The target is an SXP/RAL-2 family protein from Pristionchus with an Ani s 5-like cation-binding domain.

Target sequence: MFACFPSVSDLDDDVEIAPLFIQKMTDEERKAFDGIFWNPNLDDADKQAKINKVADAFKDAAQIADFKKWKAEQEAAKKAYEDRVAKLSPAVKTQYDKLISLRREAEKIRYNLSPEAREELGDLIR

Starting antibody Fv, numbered sequentially along each chain: VH: EVQLQQSGAELVKAGASVKLSCPASGLINLFYYMHWVKQRPEQGLEWIGRIFMALGYIKFDPKFQGKATITADTSSNTAYLQLSSLTSEDTAVYYCAREYDGALDYWGQGTTLTVSS VL: DIQMTQSSSSFSVSLGDRVTITCKATEDIRGDLAWYQQKPGSAPRLLISGATSLETGVPSRFSGSGSGKDYTLSITSLQTEDVATYYCQQYRKTPWTFGGGTKLEIK

This is the structural model for those sequences.
């Protein structure tokens, strides 16, 4: 998957609804959260630690409860996925790990492109 | 073997509500969008909206404001479309479809909704 | 909203024909265009993304082209299984919008 920042530049005419824990974020918290969540240069452990630190600032009980629910759901989904990967034969697992590593490298390169480079590349990198 | 197994056909009275489901299997994580698309024979395909499964972030066409509600249960990898205050205009086939990089590459089989007076 | 127009609602075609289906957007969509095939009773099937990129498993007789506001889907050497309705769809800007569809009918 080629991850990008959520596009606030889409010029969309749509109605947009964020989950409760995001709706109640300050602008500063939202910027920090997005900078962590979408950053492929951070591994999962780093992301979780940094996201928890952002959430330490939450004061609204409903926001905190929604955040905890969200985290639990993400962990359950991740566990289910890891169980599937664990069933791969060793040879296939080796190929899988290499494919994931290459995908991560491509995501990092794409994430780190300057606006000028993105413009020059245009639709060459979709 | 990605599969989107939509809920079965619905016959519902005008004025009522219905909740359609789209459980997904074979997807590797929650880092994808699930979309809902309406199809009536005379009007073709209409995009209703989408949810980013990993965050629960929703966008939808304003034409469906007050009509459609999109939700998800990420623990079961299931997206939902709720339609309220049903009228004959809501009689259609409703599809869920997965987005990877901007195109809808996997589609459910569709749920036929019939609204009776 | 970006409107998508397919100028022909249907074509009468013969097996082996080269068929070209056009799609025009009201705004520049920068190649963020998909083509879908739909047969009666079935869900749409993605054929082409990014205006030109064939999906895995789609026969090479299908091709897409275009830029800006004007896009085309071409089918060379039409086969019986290609008789269907074809939709274009932009994904440049939400709300996403579809063309009205072009139905291929055997002559």
């Amino acid at each position: 998957m080629f991850a990008c920042f959520p596009s606030v530049s889409d010029l969309d005419d749509d109605v947009e609804i964020a989950p409760l824990f995001i709706q109640k974020m300050t602008d500063e918290e939202r910027k920090a959260f997005d900078g962590i969540f979408w950053n492929p240069n951070l591994d999962d452990a780093d992301k979780q630690a940094k996201i928890n630190k952002v959430a330490d600032a939450f004061k609204d009980a409903a926001q905190i409860a929604d955040f905890k629910k969200w985290k639990a759901e993400q962990e359950a989904a991740k566990k289910a996925y890891e169980d599937r990967v664990a069933k791969l034969s060793p040879a296939v697992k080796t190929q899988y790990d290499k494919l994931i590593s290459l995908r991560r490298e491509a995501e990092k390169i794409r994430y780190n492109l300057s606006p000028e480079a993105r413009e020059e590349l245009g639709d060459l990198i979709r | 073997e990605v599969q989107l197994q939509q809920s079965g056909a619905e016959l519902v009275k005008a004025g009522a509500s219905v909740k359609l489901s789209c459980p997904a299997s074979g997807l590797i994580n929650l880092f994808y969008y699930m979309h809902w698309v309406k199809q009536r024979p005379e009007q073709g395909l209409e995009w209703i909206g989408r949810i980013f499964m990993a965050l629960g972030y929703i966008k939808f066409d304003p034409k469906f404001q007050g009509k459609a509600t999109i939700t998800a249960d990420t623990s079961s990898n299931t997206a939902y479309l709720q339609l309220s205050s049903l009228t004959s205009e809501d009689t259609a086939v409703y599809y869920c479809a997965r987005e990877y990089d901007g195109a809808l590459d996997y589609w459910g089989q569709g749920t036929t909704l019939t609204v009776s007076s | 909203d970006i409107q998508m127009t397919q100028s022909s609602s249907s074509f009468s075609v013969s097996l082996g024909d080269r068929v070209t289906i056009t799609c025009k957007a009201t705004e520049d969509i920068r190649g963020d265009l998909a083509w879908y095939q739909q047969k009666p009773g079935s869900a749409p099937r993605l054929l082409i993304s990014g205006a030109t990129s064939l999906e895995t498993g789609v026969p090479s007789r299908f091709s897409g082209s275009g830029s800006g506001k004007d896009y085309t889907l071409s089918i060379t050497s039409l086969q019986t299984e290609d008789v269907a309705t074809y939709y274009c769809q932009q994904y440049r800007k939400t709300p996403w919008t579809f063309g009205g569809g072009t139905k291929l009918e055997i002559k």

All structures and effects on binding described here are computed predictions, not measurements.

## Variant 1: heavy 28

Problem: What does heavy I28->P, in CDR-H1, do to the starting baseline?

Solution: Computed binding falls sharply. Heavy I28 packs against target Y81 on a helix, but with proline the complex has no reliable pose. Proline shortens the hydrophobic reach and constrains the backbone, either of which could unsettle the loop. The baseline stays.

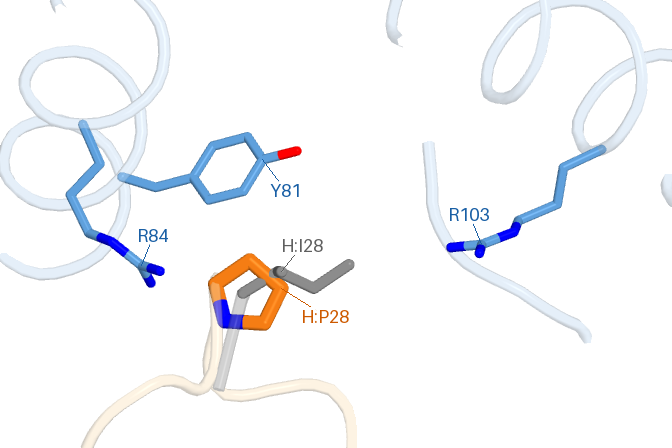
Heavy I28->P near target Y81, R84 and R103, with the old side chain gray, the new one orange and target residues blue. In every panel, a dashed line is a polar contact in that particular model; a bond that most other predictions lack is treated as absent in the text.

## Variant 2: heavy 52 and 57, light 93

Problem: How does heavy F52->K + heavy Y57->H + light K93->R fare?

Solution: The predicted loss is large. In the baseline, heavy F52 rests on target F37 and W38, heavy Y57 lies against target E16, A18 and R30 and hydrogen-bonds to the last, and light K93 touches target L11. The variant cannot be placed with confidence and is dropped. A charged lysine facing aromatic rings is a plausible culprit, though no mutation is tested alone.

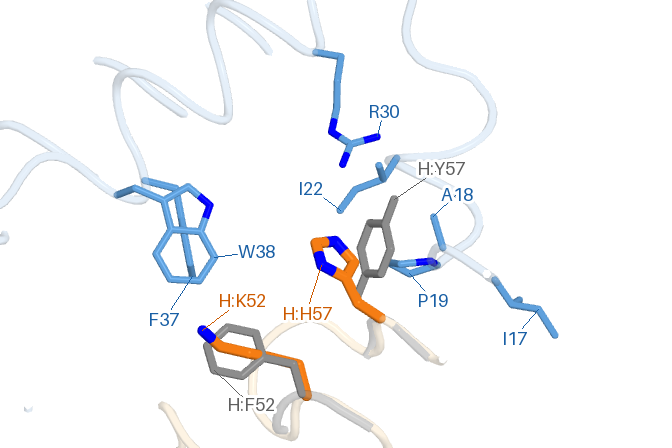
Heavy F52->K and Y57->H, laid onto the baseline pose near target A18, R30, F37 and W38.

## Variant 3: heavy 57

Problem: What follows from heavy Y57->A alone, in CDR-H2?

Solution: Computed binding drops steeply, so tyrosine stays. No dependable pose remains. Alanine's methyl group is probably too small to cover the surface that tyrosine covers around target E16, A18 and R30.

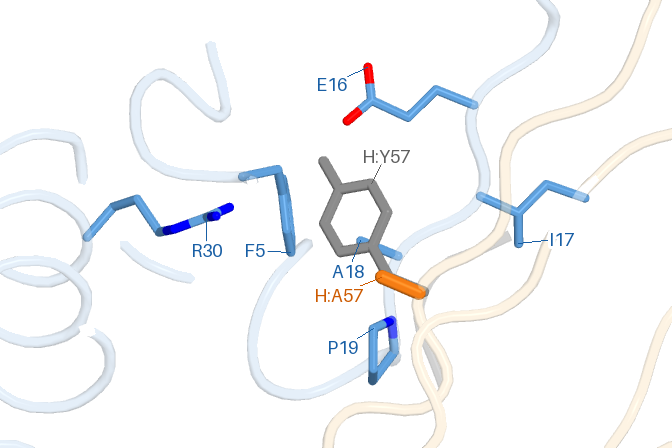
Heavy Y57->A beside target E16, A18, P19 and R30.

## Variant 4: heavy 26, 58 and 100

Problem: What is the effect of heavy G26->L + I58->V + Y100->F?

Solution: Predicted binding is about level, and the baseline stands. Heavy 26 only grazes target R84 either way. Heavy V58 keeps the hydrogen bond to target I17, which joins backbone to backbone and needs no particular side chain. Heavy F100 loses tyrosine's contact with target M1, while heavy S25 gains a backbone hydrogen bond to target R84 and heavy P62 meets target D13. These shifts may be minor or may cancel.

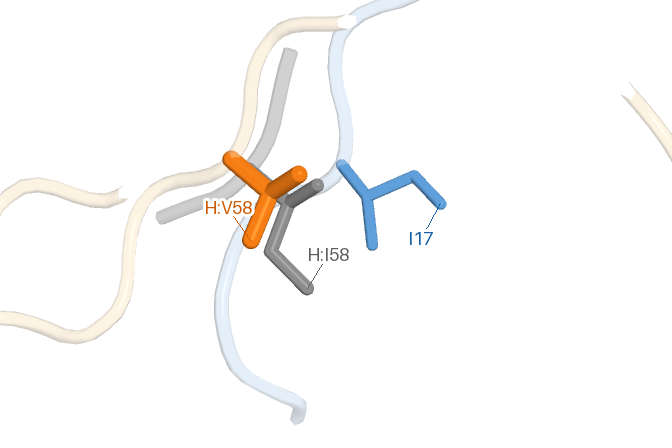
Heavy I58->V next to target I17.

## Variant 5: heavy 55

Problem: How does the complex respond to heavy L55->W, in CDR-H2?

Solution: A large predicted loss rules it out. Heavy L55 nestles among target I22, F33, F37 and W70, a hydrophobic pocket well suited to leucine. With tryptophan the pose becomes uncertain, probably because its rigid double ring is too bulky.

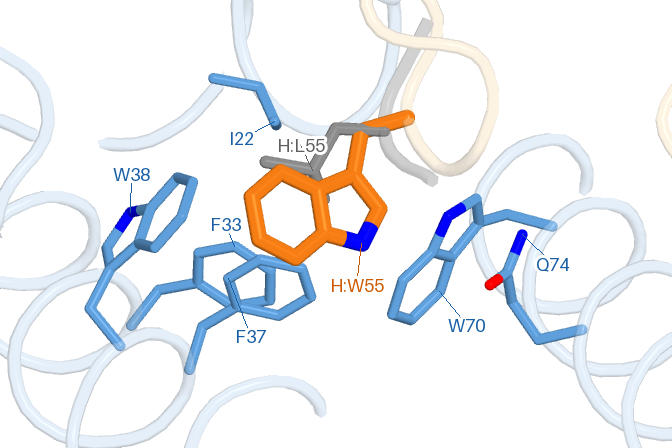
Heavy L55->W, laid onto the baseline pose among target I22, F33, F37 and W70.

## Variant 6: heavy 54

Problem: What about the neighboring mutation, heavy A54->Y?

Solution: Computed binding goes far down, and alanine is kept. The backbone of heavy A54 hydrogen-bonds to target W70 and Q74, while the variant has no trustworthy pose. So close an approach likely leaves little room for a large side chain.

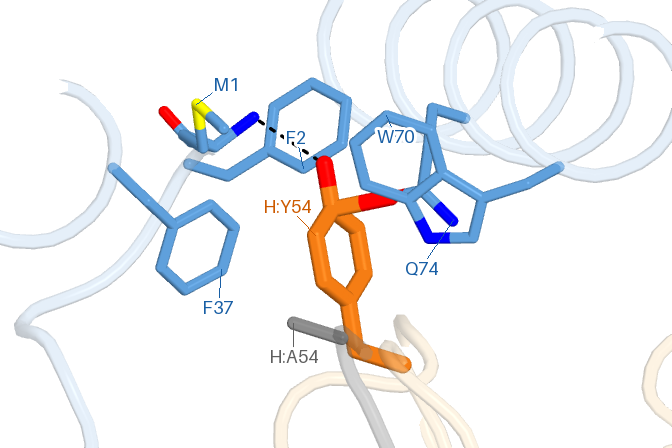
Heavy A54->Y near target F37, W70 and Q74.

## Variant 7: heavy 30, light 94

Problem: Where does heavy L30->N + light T94->R lead?

Solution: Computed binding goes up, and this becomes the baseline. In CDR-L3, light T94 hydrogen-bonds to D12 and D14 in an acidic target loop. Arginine forms salt bridges with both, while keeping the packing and the backbone bonds to target D12 and D13. In CDR-H1, heavy N30 trades leucine's packing on target A77 for a hydrogen bond to target Q74.

Elsewhere, heavy T74 bonds to target Q74 and heavy P62 meets target D13, but heavy F31 leaves target W38 and heavy K59 loses its salt bridge to target D12. Charge pairing is an appealing explanation for the gain, though both mutations arrive together.

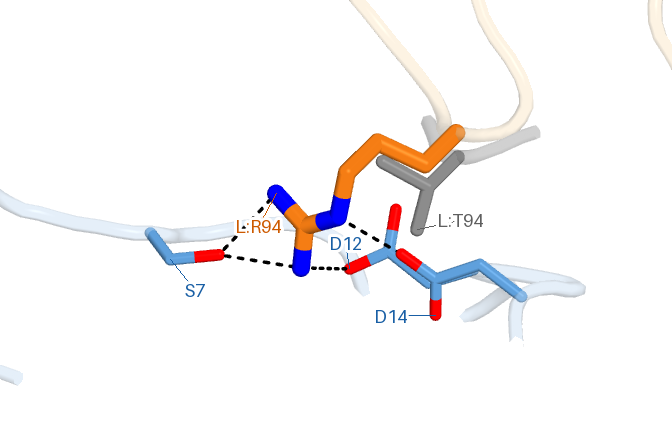
Light T94->R beside target S7, D12 and D14.

## Variant 8: heavy 32 and 52

Problem: What happens with heavy Y32->F + F52->W?

Solution: The prediction is a severe loss, leaving the baseline unchanged. Heavy Y32 has no stable target contact, whereas heavy F52 lies on target F37 and W38. The variant finds no convincing pose. Since both replacements at 52 accompany losses, phenylalanine may fit especially well, but neither is isolated.

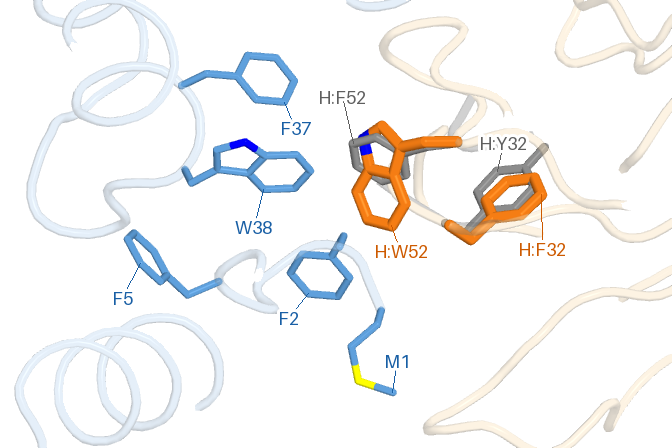
Heavy F52->W and Y32->F, with target F5, F37 and W38.

## Variant 9: heavy 29, 50 and 58

Problem: How does heavy N29->V + R50->V + I58->L compare?

Solution: Computed binding is much weaker, so none is carried forward. Heavy N29 only brushes target R103, heavy R50 has no lasting contact, and heavy I58 holds target I17 through its backbone. These contacts do not explain why the pose turns unreliable. The mutations may disturb the antibody's own loop shapes.

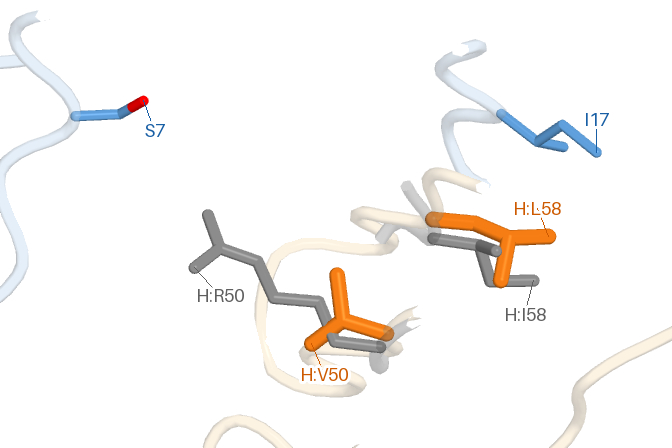
Heavy I58->L and R50->V, laid onto the baseline pose near target S7 and I17.

## Variant 10: heavy 31, 50 and 54

Problem: What comes of heavy F31->H + R50->I + A54->R?

Solution: This set brings a large predicted loss and is discarded. No pose is well supported. Histidine is more polar than heavy F31, which packs on target F37, and arginine, like tyrosine earlier, may crowd heavy 54 against target W70 and Q74. Heavy R50, though not a steady contact, is also replaced again, so the cause stays open.

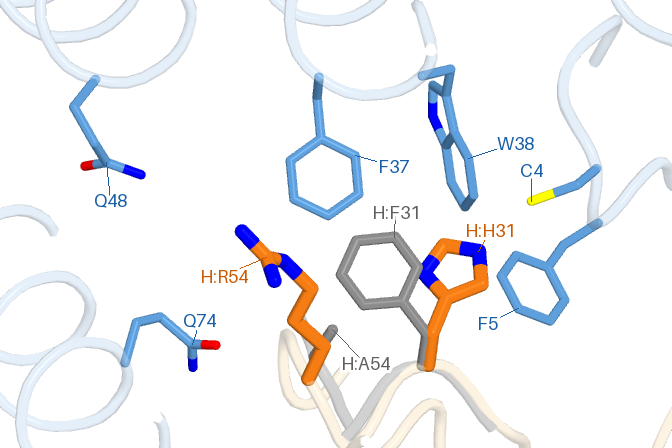
Heavy F31->H and A54->R, laid onto the baseline pose near target F37, W38 and Q74.

## Variant 11: light 49

Problem: What does light S49->V, in the framework, change?

Solution: Computed binding holds roughly steady. Neither serine nor valine makes a consistent target contact, so the added hydrophobic surface seems to have nothing to engage. The baseline keeps serine.

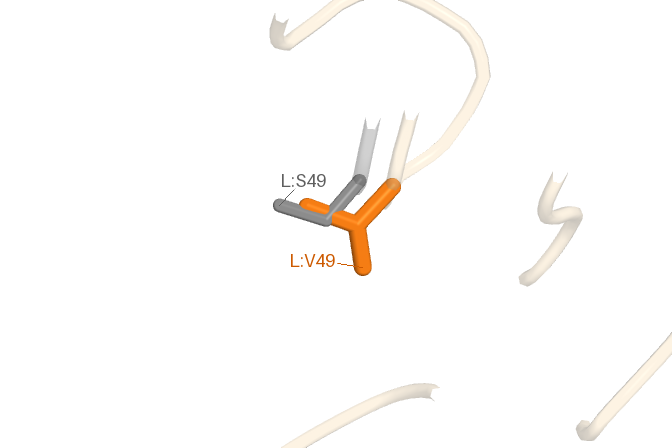
Light S49->V, with no target residue close enough to draw.

## Variant 12: heavy 30, 57 and 58

Problem: What results from heavy N30->L + Y57->I + I58->T?

Solution: A predicted gain makes this the new baseline. Heavy L30 returns to target A77, giving up the bond to target Q74. Heavy I57 packs on target E16, A18 and I22, without the contact to target P19 or the hydrogen bonds to target E16 and R30 that tyrosine makes in the preceding baseline. Heavy T58 keeps the backbone pairing with target I17 and adds a side-chain hydrogen bond to that backbone.

Nearby, heavy K59 gains a salt bridge to target E16, and heavy Q65 replaces heavy F60 against target V15. Heavy D73 no longer sits near the like-charged target E73, and heavy T74 loses its bond to target Q74. No single mutation earns the credit, but tyrosine's hydrogen bonds appear dispensable here, as does asparagine at 30.

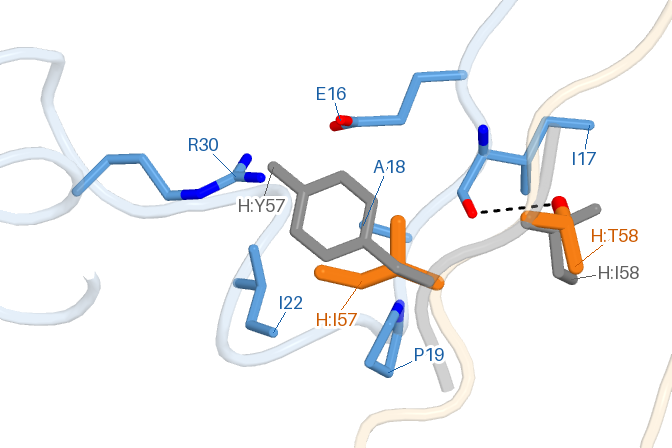
Heavy Y57->I and I58->T beside target E16, I17, A18, I22 and R30.

## Variant 13: heavy 32

Problem: How does heavy Y32->W, in CDR-H1, turn out?

Solution: Computed binding rises, and tryptophan joins the baseline. Neither residue touches the target consistently, so contacts do not account for the gain. The larger ring might support the binding loops from within.

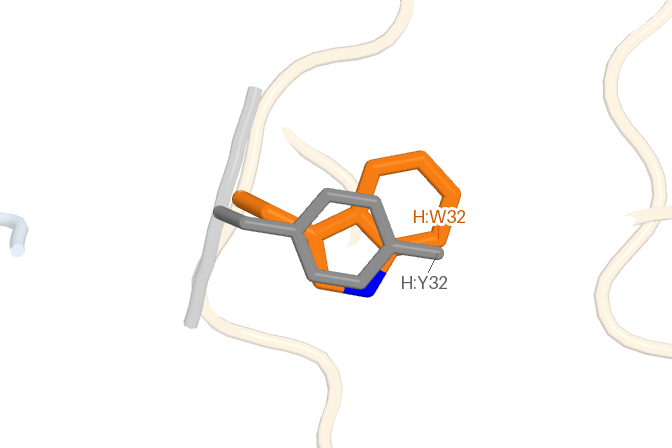
Heavy Y32->W, with no target residue within drawing range.

## Variant 14: heavy 57

Problem: What is the outcome of heavy I57->W?

Solution: Predicted binding declines sharply, so isoleucine stays. Its packing on target E16, A18 and I22 gives way to an uncertain pose. With alanine also faring badly, and histidine in combination, this site seems to need substantial packing but to accept only certain shapes.

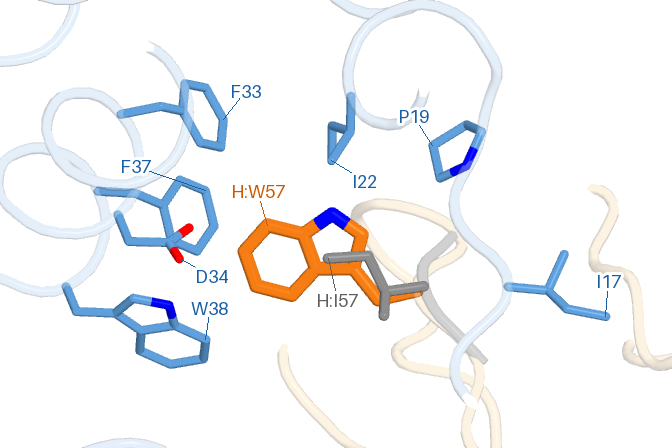
Heavy I57->W, laid onto the baseline pose near target I17, P19, I22 and F33.

## What this target wants

The best design is variant 13, carrying heavy Y32->W + Y57->I + I58->T + light T94->R. Its modelled interface is confident, and its computed binding is far above the start.

Final sequence: VH: EVQLQQSGAELVKAGASVKLSCPASGLINLFWYMHWVKQRPEQGLEWIGRIFMALGITKFDPKFQGKATITADTSSNTAYLQLSSLTSEDTAVYYCAREYDGALDYWGQGTTLTVSS VL: DIQMTQSSSSFSVSLGDRVTITCKATEDIRGDLAWYQQKPGSAPRLLISGATSLETGVPSRFSGSGSGKDYTLSITSLQTEDVATYYCQQYRKRPWTFGGGTKLEIK

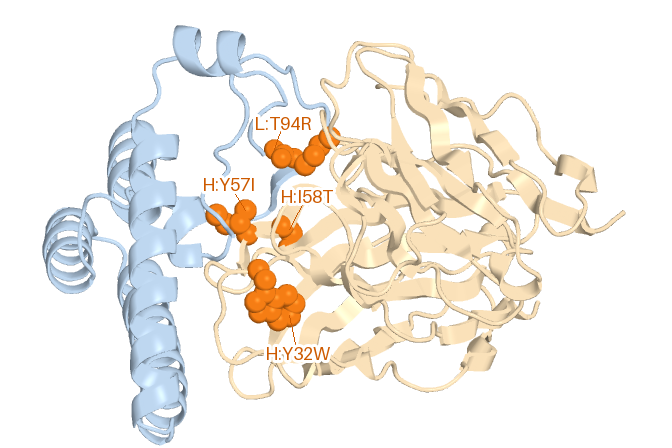
The whole final complex, with the target pale blue, the binder pale orange and side chains that differ from the start as orange spheres.

On the target's helices, the predictions favor well-fitted hydrophobic side chains: heavy L55 in the pocket of target I22, F33, F37 and W70, heavy F31 and F52 on the aromatic patch around target F37, and heavy I28 on target Y81. Heavy 54 is best left small.

Along the target strand from V15 to I17, they favor backbone pairing through heavy 58 and 60, with threonine at 58 adding a hydrogen bond and isoleucine packing at 57. Acidic target residues suit positive partners, with light R94 at target D12 and D14 and heavy K59 at target E16. Behind the interface, tryptophan is preferred at heavy 32.

The predictions argue against proline at heavy 28, bulky residues at heavy 54, tryptophan at heavy 55 or 57, and alanine at heavy 57. Replacing heavy F31, R50 or F52 also looks risky, although that evidence comes only from combined mutations.